# Minibinder design review: D-ribose pyranase

The target is D-ribose pyranase.

Target sequence: MKKRGILNAQLSAYIAALGHMDTFMIGDAGMPIPEGVPVVDLALCGGVPTFIQTMDAVLEEAEVEFYTLAEEIHEKNPRLLAYIQEKLPGIGHEFIPHTELKRMSANVRFAIRTGEFTPYPNIILRAGVAFPA

Starting binder sequence: DFRKYDKNHNGYISYAELESAQFYQMLEQFKANEGFDVTPKDWDYEGKGRIDEQEFDSLYRIYRLIFQ

The two are predicted to dock like this:
Amino acid sequence: MKKRGILNAQLSAYIAALGHMDTFMIGDAGMPIPEGVPVVDLALCGGVPTFIQTMDAVLEEAEVEFYTLAEEIHEKNPRLLAYIQEKLPGIGHEFIPHTELKRMSANVRFAIRTGEFTPYPNIILRAGVAFPA
Amino acid sequence: DFRKYDKNHNGYISYAELESAQFYQMLEQFKANEGFDVTPKDWDYEGKGRIDEQEFDSLYRIYRLIFQ
């Protein structure tokens, strides 16, 4: 049995399969996921798991070099934006209209559905490199 | 449930139609109580000025998870 980290076998497998420059998404409970994108549905009930709980677990096991958020998060969910910026300091990022984020989500390797219900919590993450010798 | 609100049977509901729905008013009030100001535009993922069935299903899923 794993002592720590992601215990969900499906999520662990998707993270382990990420190559450099691959993208994936973490989103809210109602997120429309484009056809053909695999979904890891973690939503148990409203607010469980939160976006923050999910992001914390993912970032313990995935190297991330870039993130994309909806620009609407600035006005509609500044508390979550503050968490994201604090958690991922100094990496490249962009803000785009959520309509463009939705289009971009068709290209992710997989999407994680959380129980999050606050607005605009959808993030596209780009996998970085592990440091090879 | 989408068809109940699509009065013109054109595959879309207007923002005003969504705002008048009881389940949406409950969802909007819950979000306001949590400190979030959301409107029908926030669910218009395609930016069309109206809500299609997929967008409605997305917001209804959140409603169901909160109010089961």

Every structure and outcome described here is a model's prediction, and none is an experimental result.

## Helix 2, helix 3 and the loop between them

The first mutant is K31I+V38I+E55D+S58G, and per the model it probably boosts affinity for the target by a large margin. In binder helix 2, K31 donates a hydrogen bond to the backbone of target F117, whereas I31 only grazes that residue. In the binder loop, I38 rests on target P119 as the valine does. In helix 3, D55 comes just within reach of target P32, while G58 gives up the serine's hydrogen bond to the target G30 backbone and its packing against G30 and P32. Elsewhere, binder E34 settles against target F117 and binder F36 against target N77.

Removing the side chain at position 58 may let helix 3 sit more comfortably against the target, but no replacement is tested alone, so the gain belongs to the set. All four are carried forward, and this mutant becomes the current lead.

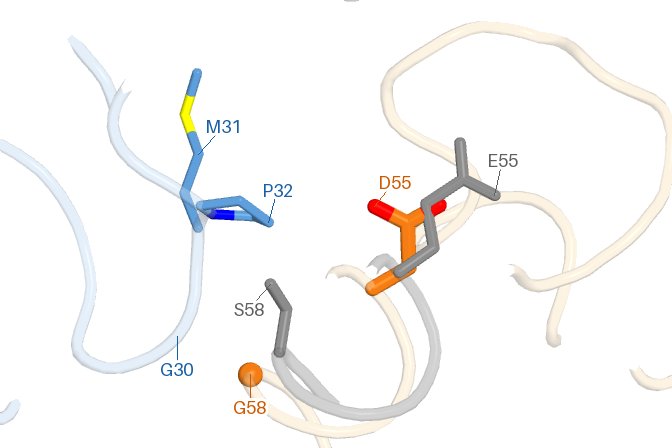
Binder replacements S58G and E55D beside target G30, M31 and P32, with old side chains in gray, new ones in orange and target residues in blue. These views use one predicted model apiece and draw its polar contacts as dashes; only those that persist from model to model count as bonds in the text.

Predicted binding to the target under F30Q+E34A+T39L+L65F is severely impaired. The model cannot place this mutant with confidence, so only the old contacts can be read. In the current lead, binder F30 and E34 both lie against target F117, T39 brushes target K76, and L65 sits on target C45 while its backbone hydrogen-bonds to target G46. A polar glutamine and a short alanine would plausibly cover the F117 ring less well, although the changes at 39 and 65 could matter as much. The current lead stays.

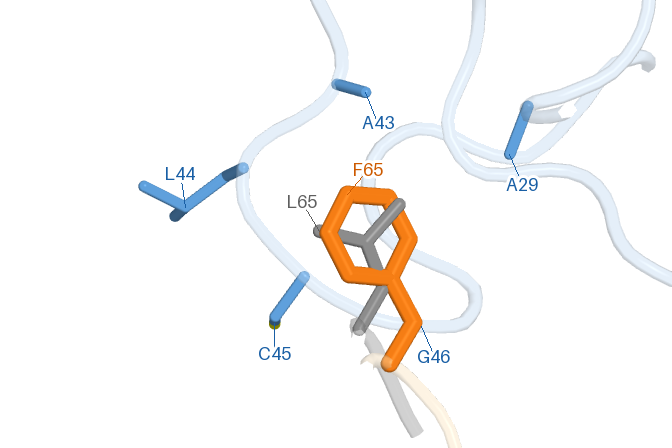
Binder replacement L65F with target A29, A43, L44, C45 and G46.

For binding to the target, I31A+Q54P+I62F+I66V is predicted to be highly detrimental. Binder A31 and V66 both fall out of regular contact, leaving target F117 without the isoleucines' cover. P54 still meets target P32, though proline can strain a helix. F62 keeps the isoleucine's contacts with target A29, G30 and F117 and extends to D28. In the binder loop, F36 loses target N77 and I38 loses target P119. Thinner packing around F117 and a bulky ring that shifts the binder are both possible causes. The mutant is dropped.

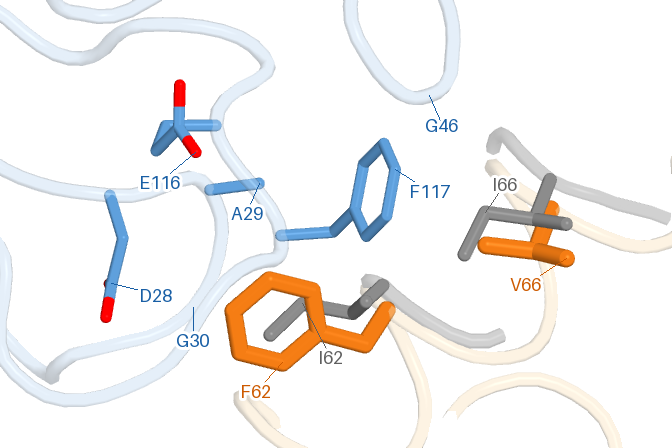
Binder replacements I62F and I66V with target D28, A29, G30, G46, E116 and F117.

Following I31M+E34R+D37E+D42A, modelled binding to the target is greatly reduced. Binder M31 lies more fully against target F117 than the isoleucine does, but R34 loses its hold on that ring. E37 keeps only a faint contact with target K76. In the current lead, binder D42 forms a salt bridge with K76 and both hydrogen-bonds to and leans on target Y120; A42 retains just the leaning contact. Losing those polar interactions is a reasonable suspect, though it is not isolated here. None of these replacements is kept.

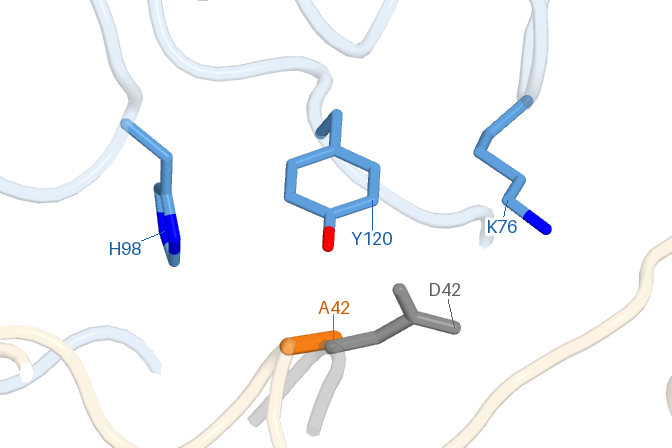
Binder replacement D42A with target K76, H98 and Y120.

Per the model, F30I+F36Q+D42R+L65M probably lowers affinity for the target sharply, and no reliable complex emerges. The mutant removes the aromatic ring of binder F30 from target F117, and that of binder F36 from target N77, T118 and P119. It also puts a positive charge where binder D42 pairs with target K76, and exchanges the branched leucine on target C45 for a more flexible methionine. Any of these could contribute, and the current lead is unchanged.

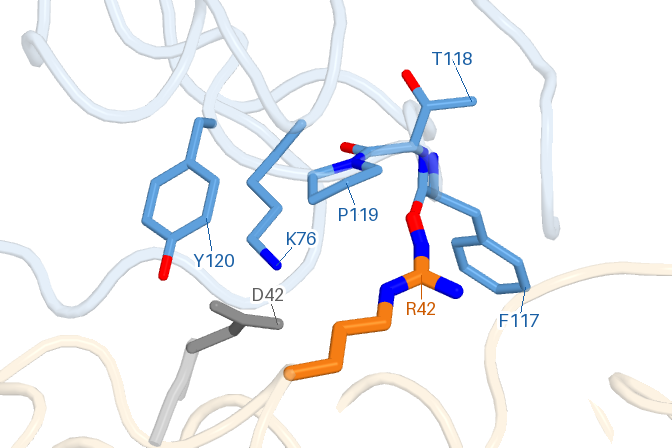
Binder replacement D42R with target K76, F117, T118, P119 and Y120.

## Helix 1 and the contacts with target F117 and C45

Binding to the target under A16Q is predicted to be essentially preserved. Position 16 lies in binder helix 1, and neither alanine nor glutamine makes a lasting contact with the target, which probably explains the tolerance. Binder F36 picks up a contact with target R79, with no clear benefit. The current lead keeps A16.

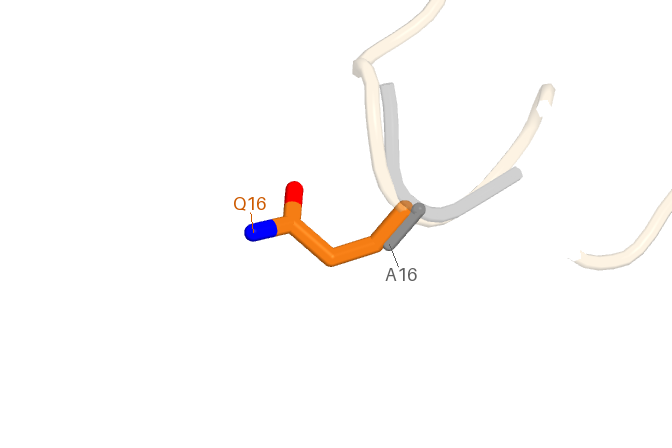
Binder replacement A16Q, with no target residue near enough to be drawn.

For binding to the target, F30L is detrimental in the prediction. Binder L30 still touches target F117, but binder E34 loses its contact with the same ring, and binder Y45 loses target K102. Leucine is hydrophobic yet lacks a flat aromatic face, so the likely lesson is that ring-against-ring packing suits this spot and helps seat the rest of helix 2. F30 is retained.

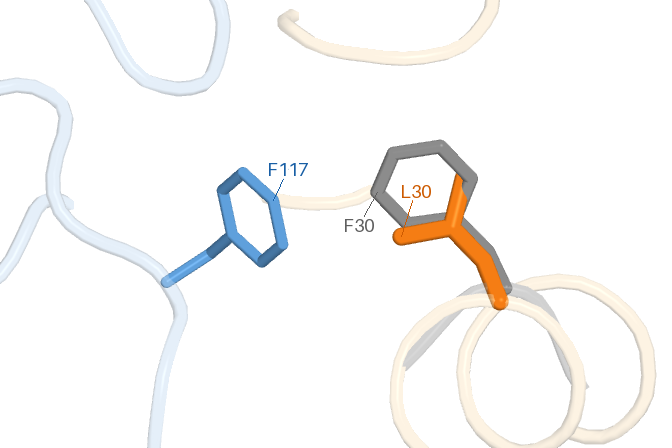
Binder replacement F30L with target F117.

Following L65F, this time on its own, computed binding to the target falls steeply. The phenylalanine spreads across target A29, A43, C45 and G46, but the backbone hydrogen bond that binder L65 makes with target G46 is gone. Further away, binder E34 gains a backbone hydrogen bond to target R79, binder F36 also reaches R79, and binder Y45 leaves target K102.

The ring appears too bulky to let the end of helix 3 hold its backbone pairing, and the broader contact does not compensate. This replacement could by itself explain much of the predicted loss in the earlier mutant that contains it. L65 stays.

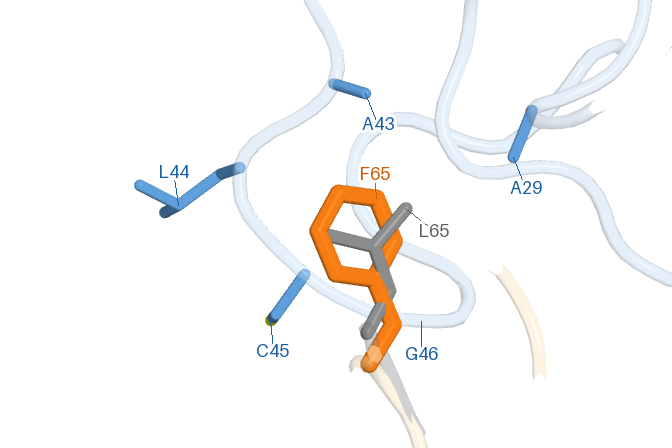
Binder replacement L65F, made alone, with target A29, A43, L44, C45 and G46.

## The loop facing target K76 and Y120

Per the model, D42E probably lowers affinity for the target. Binder E42 keeps the hydrogen bond and the packing with target Y120 but loses the salt bridge to target K76. Binder E34 and F36 again make contact with target R79. Since the charge is the same, the difference is probably one of reach: the extra methylene seems to carry the carboxylate out of the position from which it serves both K76 and Y120. The aspartate is kept.

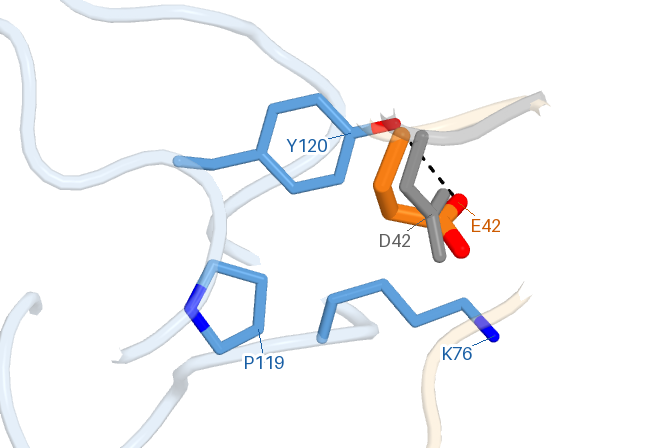
Binder replacement D42E with target K76, P119 and Y120.

Modelled binding to the target under D42K is impaired. The lysine finds other partners, forming a salt bridge with target D28 and a backbone hydrogen bond with target H98 while lying along target P119 and Y120. Binder D37 takes over the salt bridge to target K76, but the hydrogen bond to Y120 is lost, and binder I62 slips off target F117. Together with D42E, this suggests that the site prefers one short acidic side chain bridging K76 and Y120 over a rearranged set of charge pairs. The current lead stands.

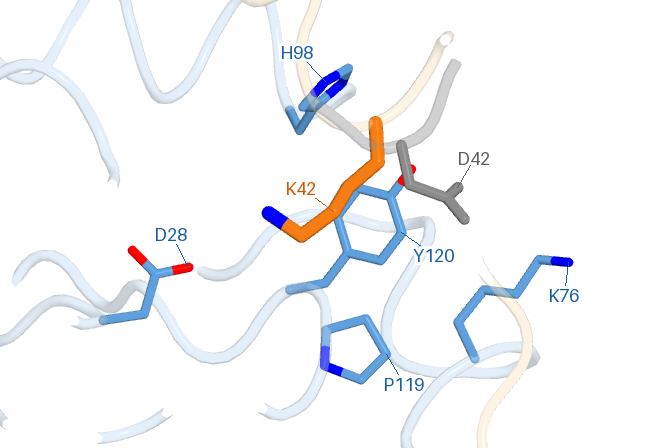
Binder replacement D42K with target D28, K76, H98, P119 and Y120.

For binding to the target, T39P is expected to be strongly detrimental, and the model finds no dependable placement for the mutant. Binder T39 only skims target K76, so its contacts do not explain a loss of this size. Proline removes a backbone NH and restricts the chain, here directly before binder P40. It may therefore distort the loop that presents binder F36, I38 and D42. The replacement is not adopted.

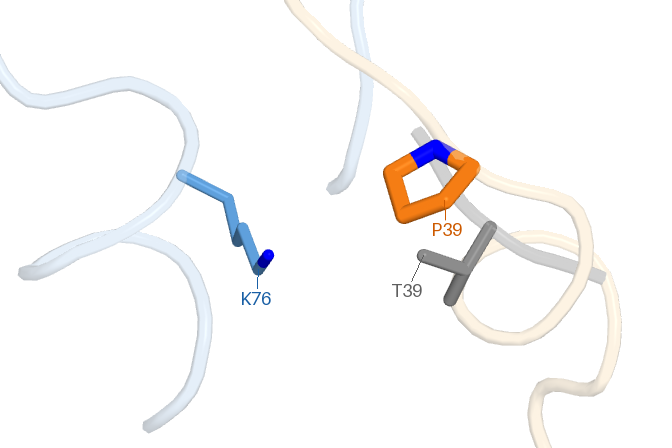
Binder replacement T39P with target K76.

## Helix 3 and the loop leading into it

Following I66A, predicted binding to the target is much reduced. Binder I66, near the end of helix 3, rests against target F117, whereas alanine cannot reach the ring and merely brushes target G46. The isoleucine probably completes a hydrophobic cradle for F117 with binder F30 and I62. That reading also fits the earlier mutant containing I66V, in which the shorter side chain likewise loses the ring. I66 is retained.

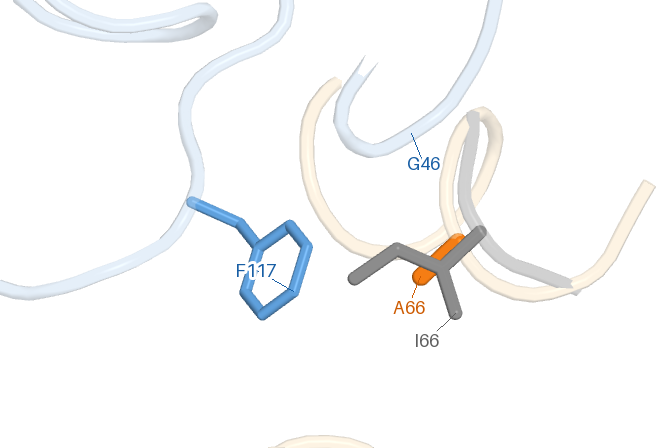
Binder replacement I66A with target G46 and F117.

Per the model, D52P probably boosts affinity for the target. Position 52 lies in the binder loop just before helix 3, and neither residue there engages the target. The only notable change at the interface is the loss of the salt bridge between binder E46 and target K102, so the contacts do not account for the gain. Proline may stiffen the approach to helix 3 in a favorable shape. D52P is carried forward, and this mutant becomes the current lead.

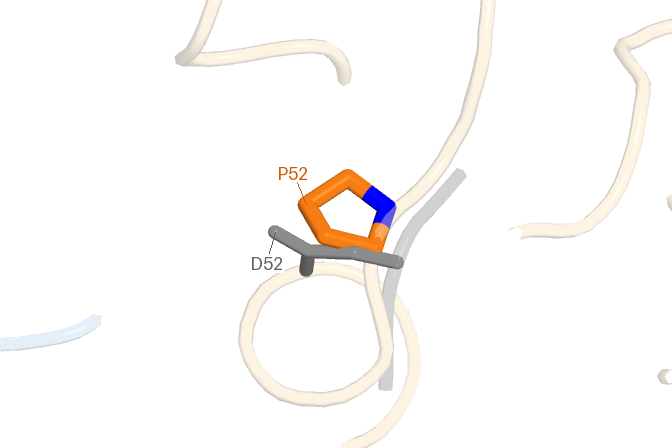
Binder replacement D52P, which has no target residue close enough to show.

Binding to the target under D42N+E46G+Q54N+I62L is heavily impaired in the model, which yields no trustworthy complex. Asparagine at binder position 42 lacks the charge that pairs with target K76. Binder E46 only grazes target T99 in the current lead, but glycine could loosen the loop. N54 shortens the side chain resting on target P32, and L62 moves the branch point of the one wedged among target A29, G30 and F117. Each is a modest chemical change, and their shares cannot be separated. The current lead remains.

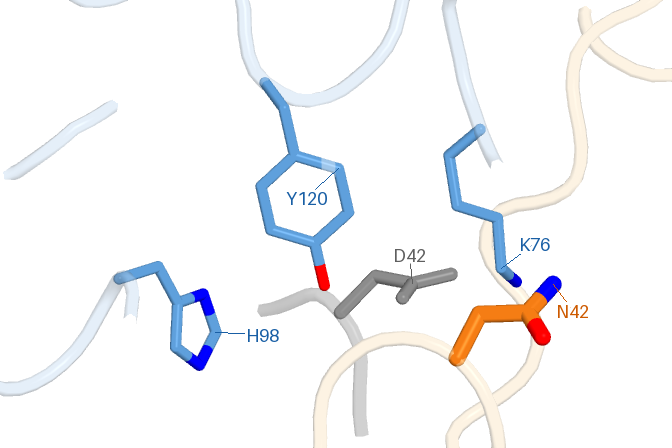
Binder replacement D42N, with the mutant overlaid on the current lead's pose, beside target K76, H98 and Y120.

For binding to the target, Y45S+G58Y+L65A+I66T is predicted to be very detrimental, and its position on the target is left uncertain. Serine removes the binder ring that covers target M31, P32 and K102. A65 and T66 shrink the hydrophobic side chains on target C45 and F117. Tyrosine at 58 adds bulk where the binder's glycine passes close to target G30. Lost packing and new crowding may both be involved, and the mutant is set aside.

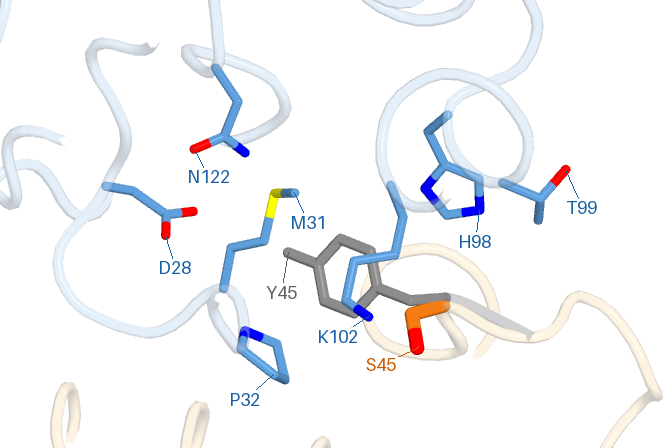
Binder replacement Y45S, with the mutant overlaid on the current lead's pose, beside target D28, M31, P32, H98, T99, K102 and N122.

Following F36T+D42Q+Q54W+I66T, computed binding to the target is greatly reduced, with no credible bound arrangement. In the current lead, binder F36 spans target N77, R79, T118 and P119, a surface that threonine is unlikely to cover. Q42 is both longer than aspartate and uncharged, W54 puts a large ring beside target P32, and T66 offers target F117 a smaller, more polar partner. The outcome agrees with the single replacements at 42 and 66, without showing which change dominates. The mutant is not kept.

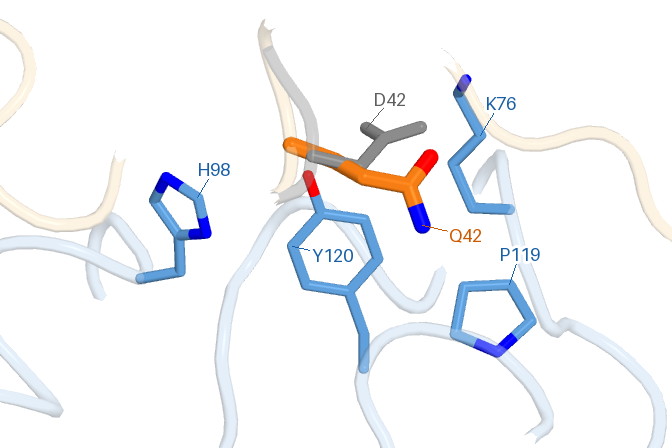
Binder replacement D42Q, with the mutant overlaid on the current lead's pose, beside target K76, H98, P119 and Y120.

## The interface as a whole

The best design overall is K31I+V38I+D52P+E55D+S58G. Its predicted binding is far better than that of the starting design, and its interface is modelled with confidence.

Final binder sequence: DFRKYDKNHNGYISYAELESAQFYQMLEQFIANEGFDITPKDWDYEGKGRIPEQDFDGLYRIYRLIFQ

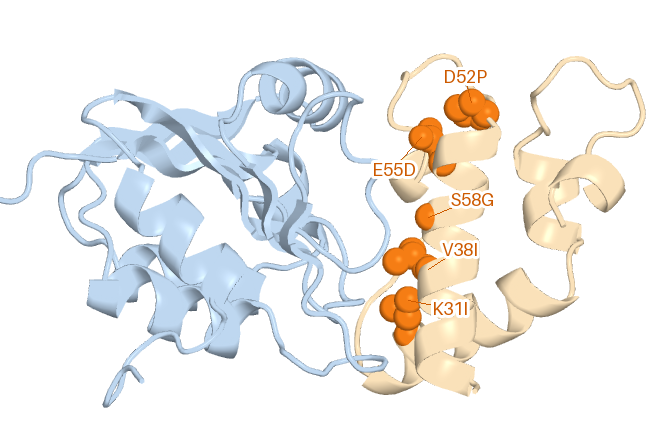
The whole final complex, with the target in pale blue, the binder in pale orange and side chains that differ from the start as orange spheres.

The predictions favor a binder that surrounds target F117, using an aromatic ring at 30 and a full-sized aliphatic side chain at 66, supported by binder E34 and I62. They favor leucine at 65, which fits against target C45 while allowing the backbone hydrogen bond to G46. At 42 they favor aspartate, whose length and charge suit target K76 and Y120 together.

Other contacts are worth preserving, though none is tested alone: binder F36 and I38 on target P119, Y45 and Q54 on target P32, and the backbone hydrogen bonds from binder D37 and D44 to target K76 and H98. Binder R61, never replaced, hydrogen-bonds to the target A29 backbone and pairs with target D41, despite the nearby like charge of target R113. Glycine at 58 is favored only as part of its group, and proline at 52 is favored without touching the target.

The predictions argue against smaller side chains at 30 and 66, an aromatic ring at 65, a longer or positive side chain at 42, and proline at 39. Extra contacts at the expense of the G46 backbone bond or the link between K76 and Y120 are a poor trade in these models.